# Shaping a nanobody against EutQ

An aspartate, set between two prolines in a loop near the N-terminus, marks this site on EutQ, an ethanolamine utilization protein from Paracoccus. The site also includes the C-terminal tail, other loops and a short stretch of strand. Every structure and effect described here is computed; none comes from a binding measurement.

Target sequence: MEIAPMDTPGVNAFLQDVVGADNPDKPITCGFFRLEASAEPLVYTYDYDETKLILEGEITVSDGTNSIDATAGDVLLLPKGATVTFTTKTAGKAYVCGARLRDTA

Starting nanobody: EVQLVESGGGLVQTGDSLRLSCAASGSTSGIIYEAWFRQAPGKQRELVARVNYNDREYYADFAKVRFTISRDTAKQTVYLQMSSLRPEDTAVYYCAVRTRSGKYWGQGTQVTVSS

The two are predicted to dock like this:
């Protein structure tokens, strides 16, 4: 499956929503995220909760205070309200599940 | 901070065309994408069309033939041209903008298509 580019300036990031529940009160959307080494970090502000399961490679996640170097098998919680920075030295791929509607990331 | 104001909605008949406008103001540097969503009564908000900072466009399947997103960067305005409108297009249409600091929504403009 081809993962669509996020088109964030200076950032080689990709996100493809695959499936989602159509529950108005409790939306869930799942998909795949890929980050490649980039000129700029990916800075993202969450208005929903999301989990990531790292599938391959490594992704560094920072909220300005704490930093986590995540590798395959690690599960991350990105809580609503957080502004986080994603980087990688090489590449990382994750399965994601967000409390949001499809195409709203 | 980005503020968005939609306009151009109204009551139209099946087969009519309508153009929606979304004026953006505030700190509009660093926009990643601009988009139109819609929400019909009792349904979830859904993407209609999106235009990314690099001018790449994306359309929902229902919109591919009948709707066109465009923008005027100098005026900080995004448009949705809707044609061949159908009763199922009846919804509140929302403008949205993604920046590095978050996602911003307008208050919406009602489009009602009578049969």
């Amino acid at each position: 499956m081809e993962i669509a580019p996020m088109d964030t300036p200076g950032v080689n990031a990709f996100l493809q929503d695959v499936v989602g529940a159509d529950n108005p009160d409790k939306p869930i959307t799942c998909g795949f995220f890929r980050l490649e080494a980039s000129a700029e970090p990916l800075v993202y502000t969450y208005d929903y909760d999301e989990t990531k399961l790292i599938l391959e490679g490594e992704i560094t996640v920072s909220d300005g205070t704490n930093s986590i170097d995540a590798t395959a098998g690690d599960v991350l919680l990105l809580p609503k309200g957080a502004t986080v920075t994603f980087t990688t030295k090489t590449a990382g791929k994750a399965y994601v599940c967000g409390a949001r509607l499809r195409d709203t990331a | 901070e980005v503020q968005l104001v939609e306009s151009g909605g109204g009551l139209v008949q099946t087969g009519d065309s309508l153009r929606l406008s979304c004026a953006a103001s505030g700190s509009t540097s660093g926009i990643i994408y601009e988009a139109w969503f819609r929400q019909a009564p009792g349904k979830q908000r859904e993407l209609v069309a999106r235009v990314n900072y690099n001018d790449r466009e994306y359309y929902a399947d229902f919109a591919k033939v009948r709707f066109t997103i465009s923008r005027d960067t100098a005026k900080q305005t995004v448009y949705l041209q809707m044609s061949s409108l159908r009763p199922e297009d009846t919804a509140v249409y929302y403008c949205a903008v993604r920046t590095r600091s978050g996602k911003y929504w307008g208050q919406g403009t009602q489009v009602t298509v009578s049969s």

Numbering runs sequentially along each chain rather than following an antibody scheme. Residues belong to the nanobody unless marked as the target's.

At the start, CDR2 surrounds the aspartate, target Asp7. Tyr33 in CDR1 and Phe37 and Leu47 in the framework meet the target's tail, while CDR3 reaches both tail and strand. This design begins as the current lead, against which each variant is compared.

## 1. N54Y and R56H

What do N54Y and R56H do in CDR2? The variant is predicted to bind far worse and is dropped. Asn54 hydrogen-bonds to target Asp7, and Arg56 forms a salt bridge with it. A bulky tyrosine and a mostly neutral histidine may suit that carboxylate poorly, though the variant's placement is too uncertain to tell.

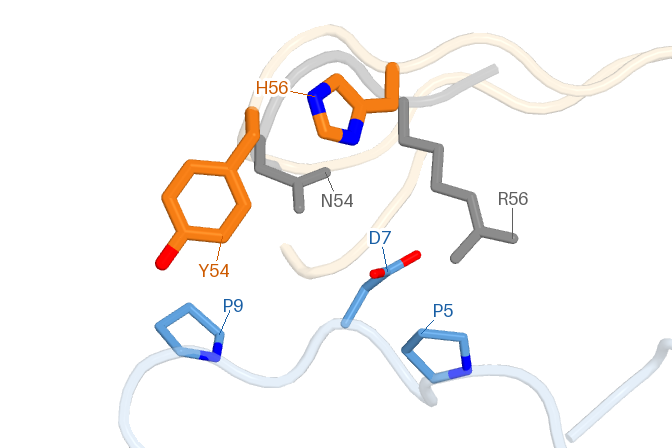
N54Y and R56H near target Pro5, Asp7 and Pro9, with old side chains gray, new ones orange and target residues blue. Each close-up shows one of several predicted models, with close polar atoms joined by dashes; a bond that most other predictions lack is treated as absent in the text.

## 2. Y58R

How does Y58R, also in CDR2, fare? It brings a predicted gain and becomes the current lead. Tyr58 has no lasting contact, whereas arginine hydrogen-bonds to the backbone of target Pro5 and pairs with target Asp7. Arg50 also gains a salt bridge to that aspartate, while Asn54 loses its hydrogen bond. Added positive charge plausibly suits this acidic loop.

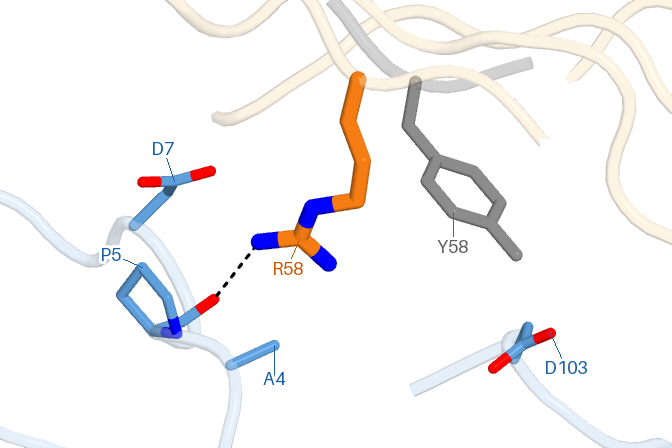
Y58R with target Ala4, Pro5, Asp7 and Asp103.

## 3. N52A and T99D

What follows from N52A in CDR2 with T99D in CDR3? The pair is computed to be favorable, and both mutations are carried forward. Ala52 gives up asparagine's hydrogen bond to target Asp7 but still rests against it, and Arg56 gains contact with target Pro5. Neither residue at 99 engages the target. A smaller residue at 52 may leave the arginines room, but the mutations' effects cannot be separated.

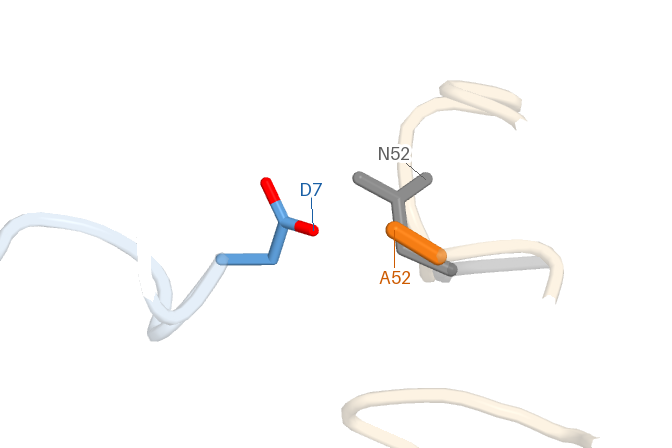
N52A beside target Asp7.

## 4. R100K

Does R100K in CDR3 matter? Predicted binding is about the same, so the current lead stays. Arg100 by now only grazes target Pro9, and lysine finds no regular partner, suggesting there is little here to lose.

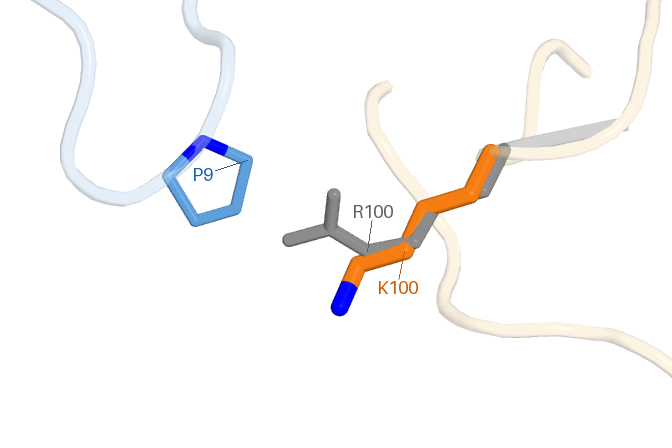
R100K near target Pro9.

## 5. Y53F and R100H

How do Y53F in CDR2 and R100H in CDR3 compare with the current lead? They make a poorer predicted binder and are set aside. Phe53 lies against target Asp7 and Pro9 as tyrosine does, and His100 settles against the same proline. Lys103 gains a salt bridge to target Asp47, while Arg98 loses contact with target Ala105. These shifts do not clearly explain the loss.

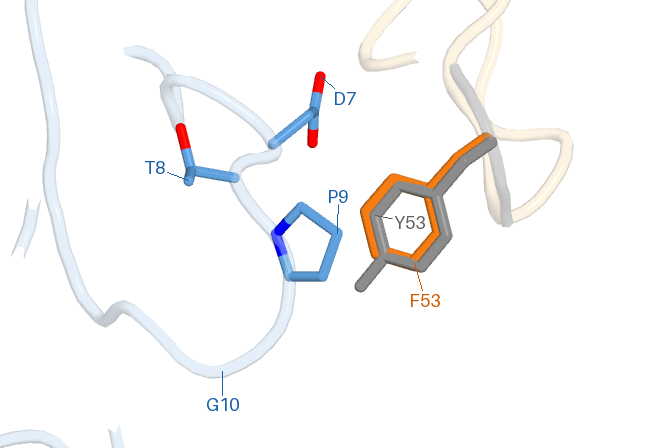
Y53F beside target Asp7, Thr8, Pro9 and Gly10.

## 6. R50K

Can lysine stand in for arginine in CDR2, as R50K? The predicted loss is large, and Arg50 stays. Its salt bridge to target Asp7 disappears, with lysine merely brushing target Asp103, and Arg56 slips off target Pro5. Since the charge is unchanged, arginine's reach and broad hydrogen-bonding guanidinium group probably matter.

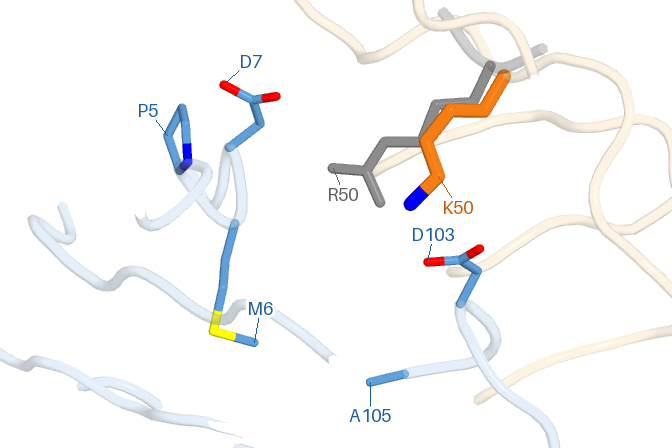
R50K among target Pro5, Met6, Asp7, Asp103 and Ala105.

## 7. R56K and R98Y

What about R56K in CDR2 with R98Y in CDR3? This variant is predicted to bind far worse and is discarded. Lys56 keeps neither the salt bridge to target Asp7 nor the contact with target Pro5. Tyr98 preserves arginine's hydrogen bond to the backbone of target Thr104 and its contact with target Ala105, but leaves target Tyr44. The weakened hold on the aspartate is a plausible cause, though either mutation could contribute.

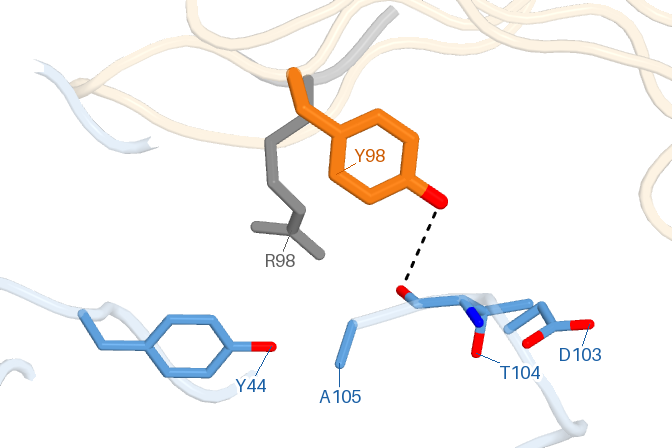
R98Y with target Tyr44, Asp103, Thr104 and Ala105.

## 8. Y53K and R56T

How does CDR2 respond to Y53K and R56T? The combination is computed to be unfavorable, leaving the current lead in place. Tyr53 covers target Asp7 and Pro9, but lysine only skims the proline. Thr56 loses both of arginine's partners, target Pro5 and Asp7. Moving the positive charge apparently cannot replace the ring and the salt bridge.

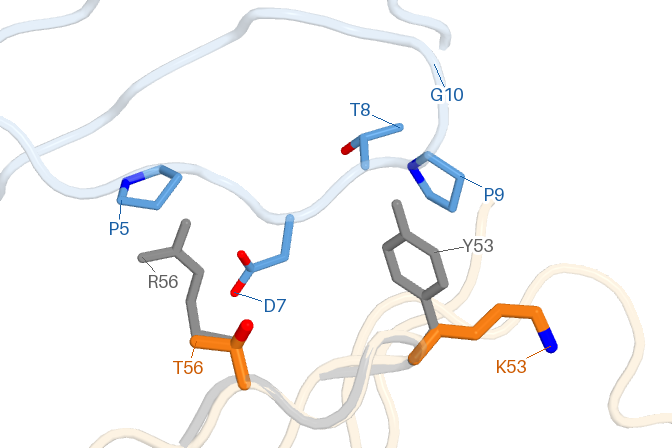
Y53K and R56T along target Pro5, Asp7, Thr8, Pro9 and Gly10.

## 9. S101A and K103L

What comes of S101A and K103L in CDR3? The result is a better predicted binder, which becomes the current lead. Ala101, like serine, scarcely meets target Thr45. Leu103 loses lysine's hydrogen bond to the backbone of target Thr104 but stays against that residue. A nonpolar side chain may fit there at a lower cost in shedding water.

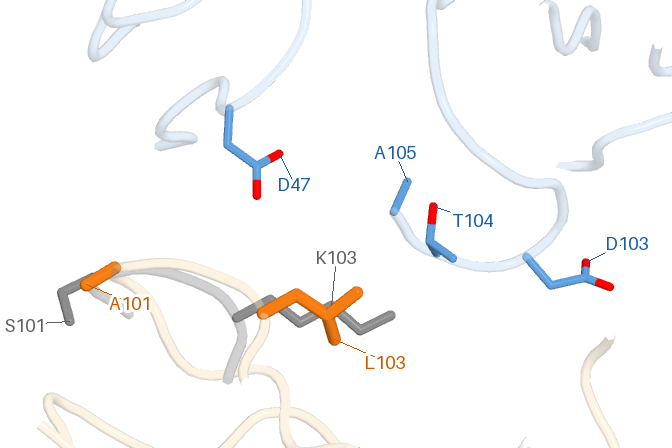
K103L and S101A, with target Asp47, Asp103, Thr104 and Ala105.

## 10. I32N and Y33T

What happens when CDR1 takes I32N and Y33T? A large predicted loss rules the pair out. Ile32 sits against target Asp7 and Thr8, whereas asparagine shifts to target Pro9. Tyr33 hydrogen-bonds to the backbone of target Thr104 and Ala105; threonine, probably too short, loses the tail altogether.

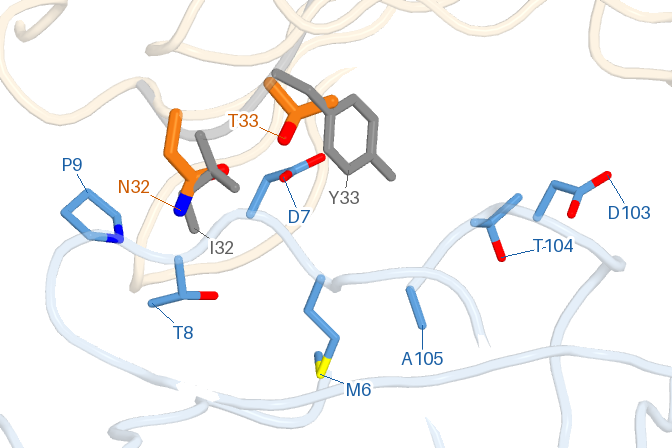
I32N and Y33T with target Met6 through Pro9 and Asp103 through Ala105.

## 11. Y33H and R58T

How do Y33H in CDR1 and R58T in CDR2 perform? They are computed to be strongly unfavorable and are not kept. His33 lacks tyrosine's hydrogen bonds to the tail, and Thr58 loses arginine's bond to the backbone of target Pro5. Arg50 trades target Met6 and Asp7 for the backbone of target Asp103. The shorter side chains seem to unsettle the surrounding network.

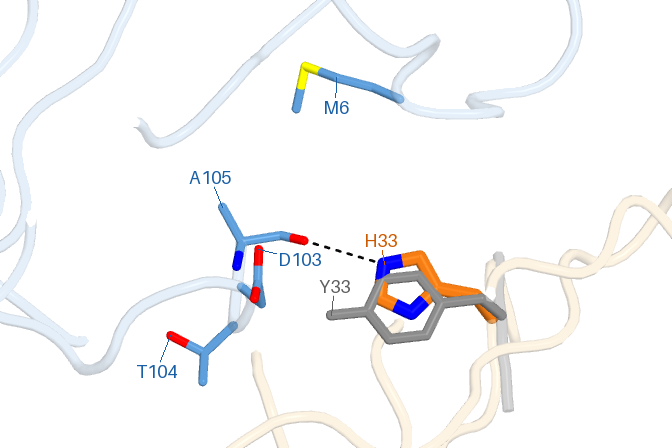
Y33H near target Met6, Asp103, Thr104 and Ala105.

## 12. Y53P and L103G

What is the effect of Y53P in CDR2 with L103G in CDR3? The variant is a far poorer predicted binder and is dropped. Pro53 loses target Asp7 and Pro9, and glycine has no side chain to lay against target Thr104. The Gly103 backbone and Arg98 both pick up target Asp47, which apparently cannot offset the lost packing.

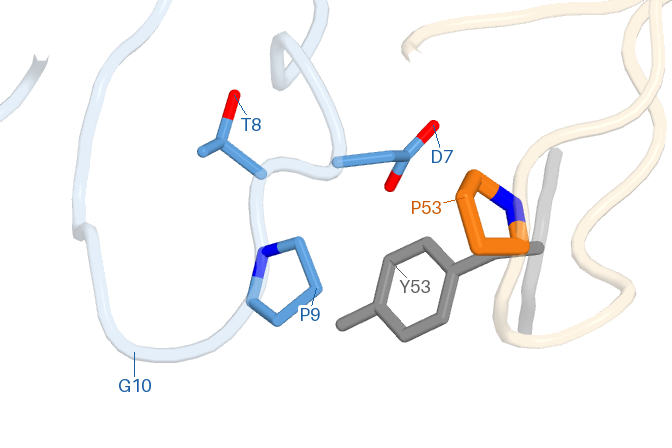
Y53P beside target Asp7, Thr8, Pro9 and Gly10.

## 13. R98P

How does R98P alone affect CDR3? It is predicted to bind far worse, so Arg98 remains. Arginine hydrogen-bonds to the backbone of target Thr104 and leans on target Ala105. Proline cannot donate that bond and may distort CDR3, although no reliable complex emerges to show this.

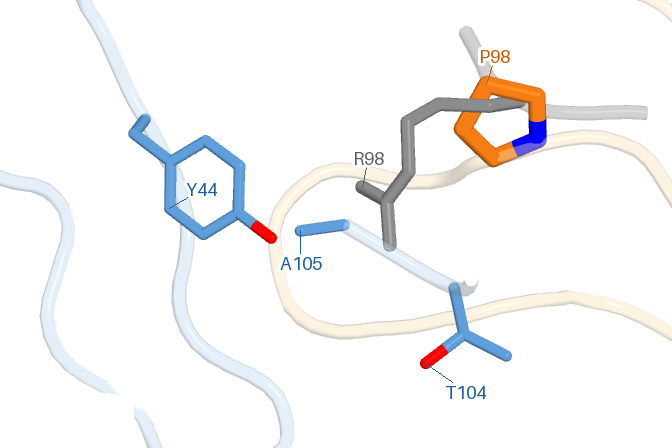
R98P laid onto the earlier design's pose, with target Tyr44, Thr104 and Ala105.

## 14. N54K and R56H

Where do N54K and R56H in CDR2 leave the design? They give a predicted loss, and the current lead holds. Asn54 now has only a faint contact with target Asp7, and lysine has no dependable one. His56 hydrogen-bonds to the aspartate but gives up the salt bridge and target Pro5, probably a poor exchange.

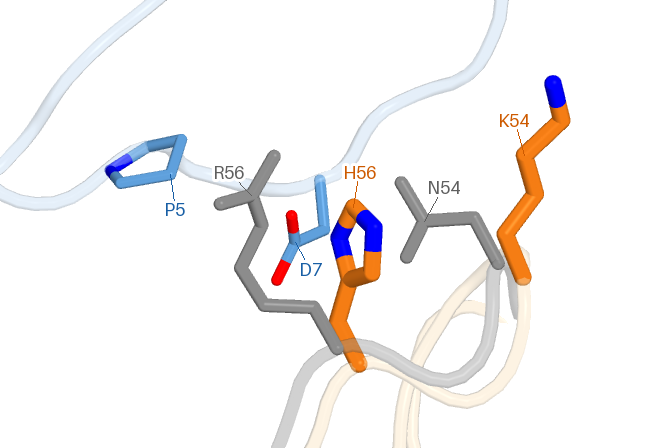
R56H and N54K near target Pro5 and Asp7.

## 15. R50E and Y53W

What do R50E and Y53W bring to CDR2? The pair is computed to be highly unfavorable and is rejected. Arg50 bonds to the backbone of target Met6 and pairs with target Asp7, which glutamate would be expected to repel. Tryptophan may also crowd tyrosine's place by target Pro9. Without a trustworthy pose, both explanations are tentative.

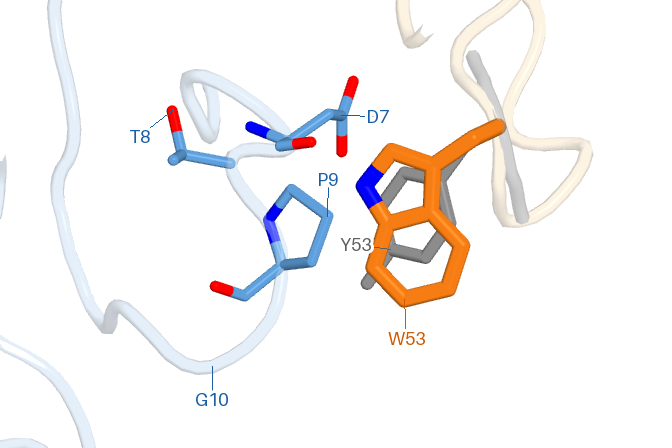
Y53W laid onto the earlier design's pose, with target Asp7, Thr8, Pro9 and Gly10.

## 16. R100S and A101D

How do R100S and A101D in CDR3 turn out? Predicted binding is essentially unchanged, and neither is adopted. Arginine's glancing contacts give way to a backbone-to-backbone hydrogen bond between Ser100 and target Thr45. Asp101 stays as marginal as alanine. Both side chains appear peripheral.

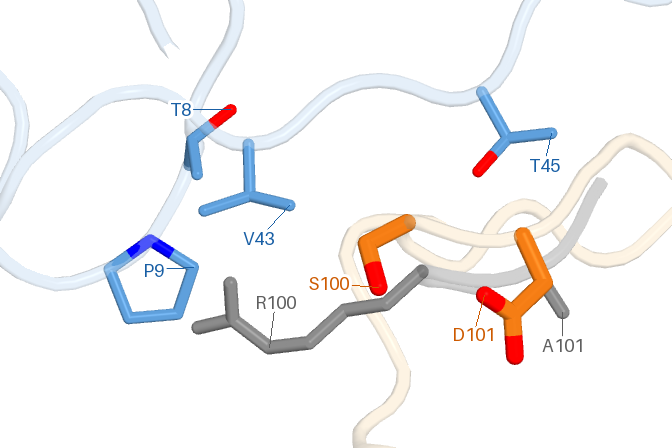
R100S and A101D near target Thr8, Pro9, Val43 and Thr45.

## 17. A101S

What if A101S restores the original CDR3 serine? The computed effect is neutral, so Ala101 stays. Either residue only brushes target Thr45. This reversal suggests that K103L supplies the gain in variant 9.

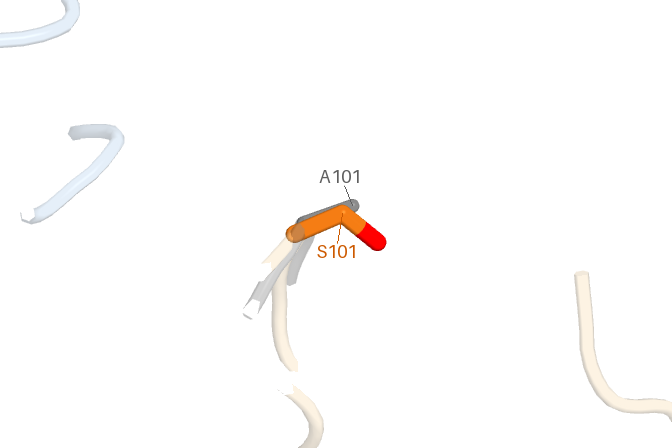
A101S, with no target residue close enough to be drawn.

## 18. L103F

How does L103F in CDR3 fare? It brings a large predicted loss, and leucine is retained. Leu103 nestles against target Thr104, where a larger, rigid ring may not fit. The variant cannot be placed with confidence, so crowding is only an inference.

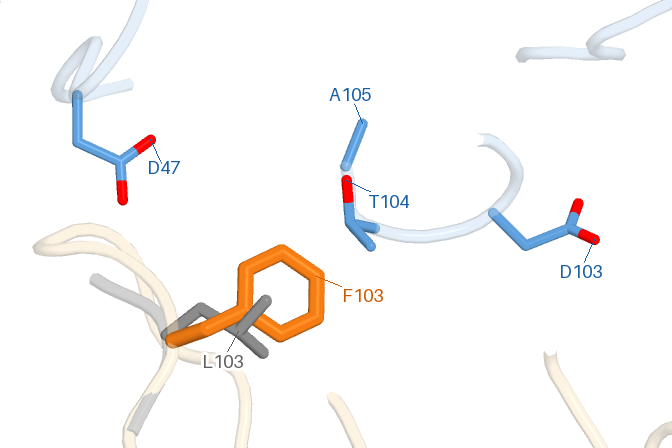
L103F laid onto the earlier design's pose, with target Asp47, Asp103, Thr104 and Ala105.

## 19. R58L and R98N

What results from R58L in CDR2 and R98N in CDR3? The variant is predicted to bind far worse and is not taken forward. Leu58 cannot make arginine's hydrogen bond to target Pro5, and Asn98 hardly reaches target Thr104 and Ala105. Arg50 also loses its bond to target Met6. Loop and tail both seem less firmly held.

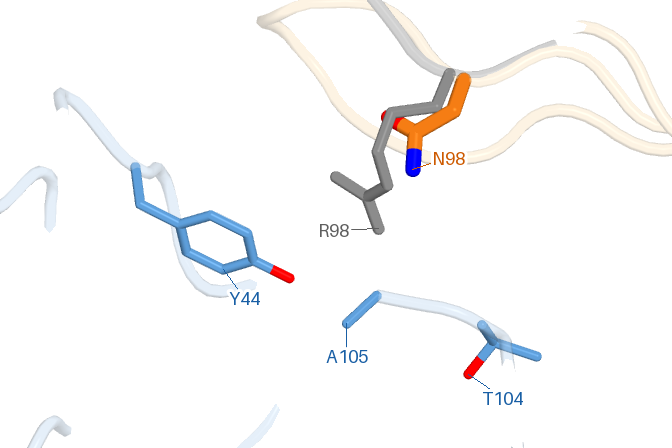
R98N near target Tyr44, Thr104 and Ala105.

## The resulting design

The best design overall is variant 9, carrying N52A, Y58R, T99D, S101A and K103L. It is predicted to bind far better than the starting nanobody, with a confidently modelled interface.

Final sequence: EVQLVESGGGLVQTGDSLRLSCAASGSTSGIIYEAWFRQAPGKQRELVARVAYNDRERYADFAKVRFTISRDTAKQTVYLQMSSLRPEDTAVYYCAVRDRAGLYWGQGTQVTVSS

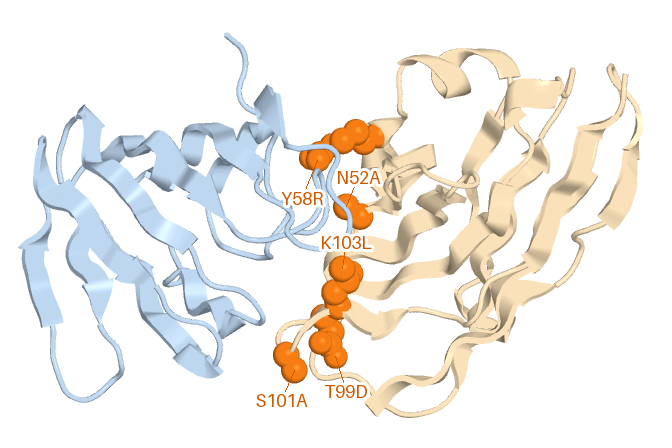
The whole final complex, with the target pale blue, the nanobody pale orange and side chains that differ from the start as orange spheres.

## What this target wants

The predictions favor arginines around the target's Asp7 loop: Arg50 and Arg56 for salt bridges, and Arg58 for the backbone of target Pro5. Ile32, a small Ala52 and the Tyr53 ring supply the packing. The evidence is most direct at 50 and 58, which are each mutated alone.

At the target's tail, they favor long hydrogen-bond donors, Tyr33 and Arg98, and a medium-sized nonpolar residue, Leu103. Framework Phe37, Leu47 and Trp105 also meet the tail, and Gln44 bonds to target Ala21 and Asp22, though none of these is varied. Positions 100 and 101 appear fairly tolerant.

The predictions argue against lysine at 50, proline at 98 and phenylalanine at 103. On the weaker evidence of paired mutations, they also discourage an acid at 50, shortening 33, 56 or 58, and replacing Tyr53. New bonds to target Asp47 appear only in poorer predicted binders, so they seem no substitute for holding the loop and tail.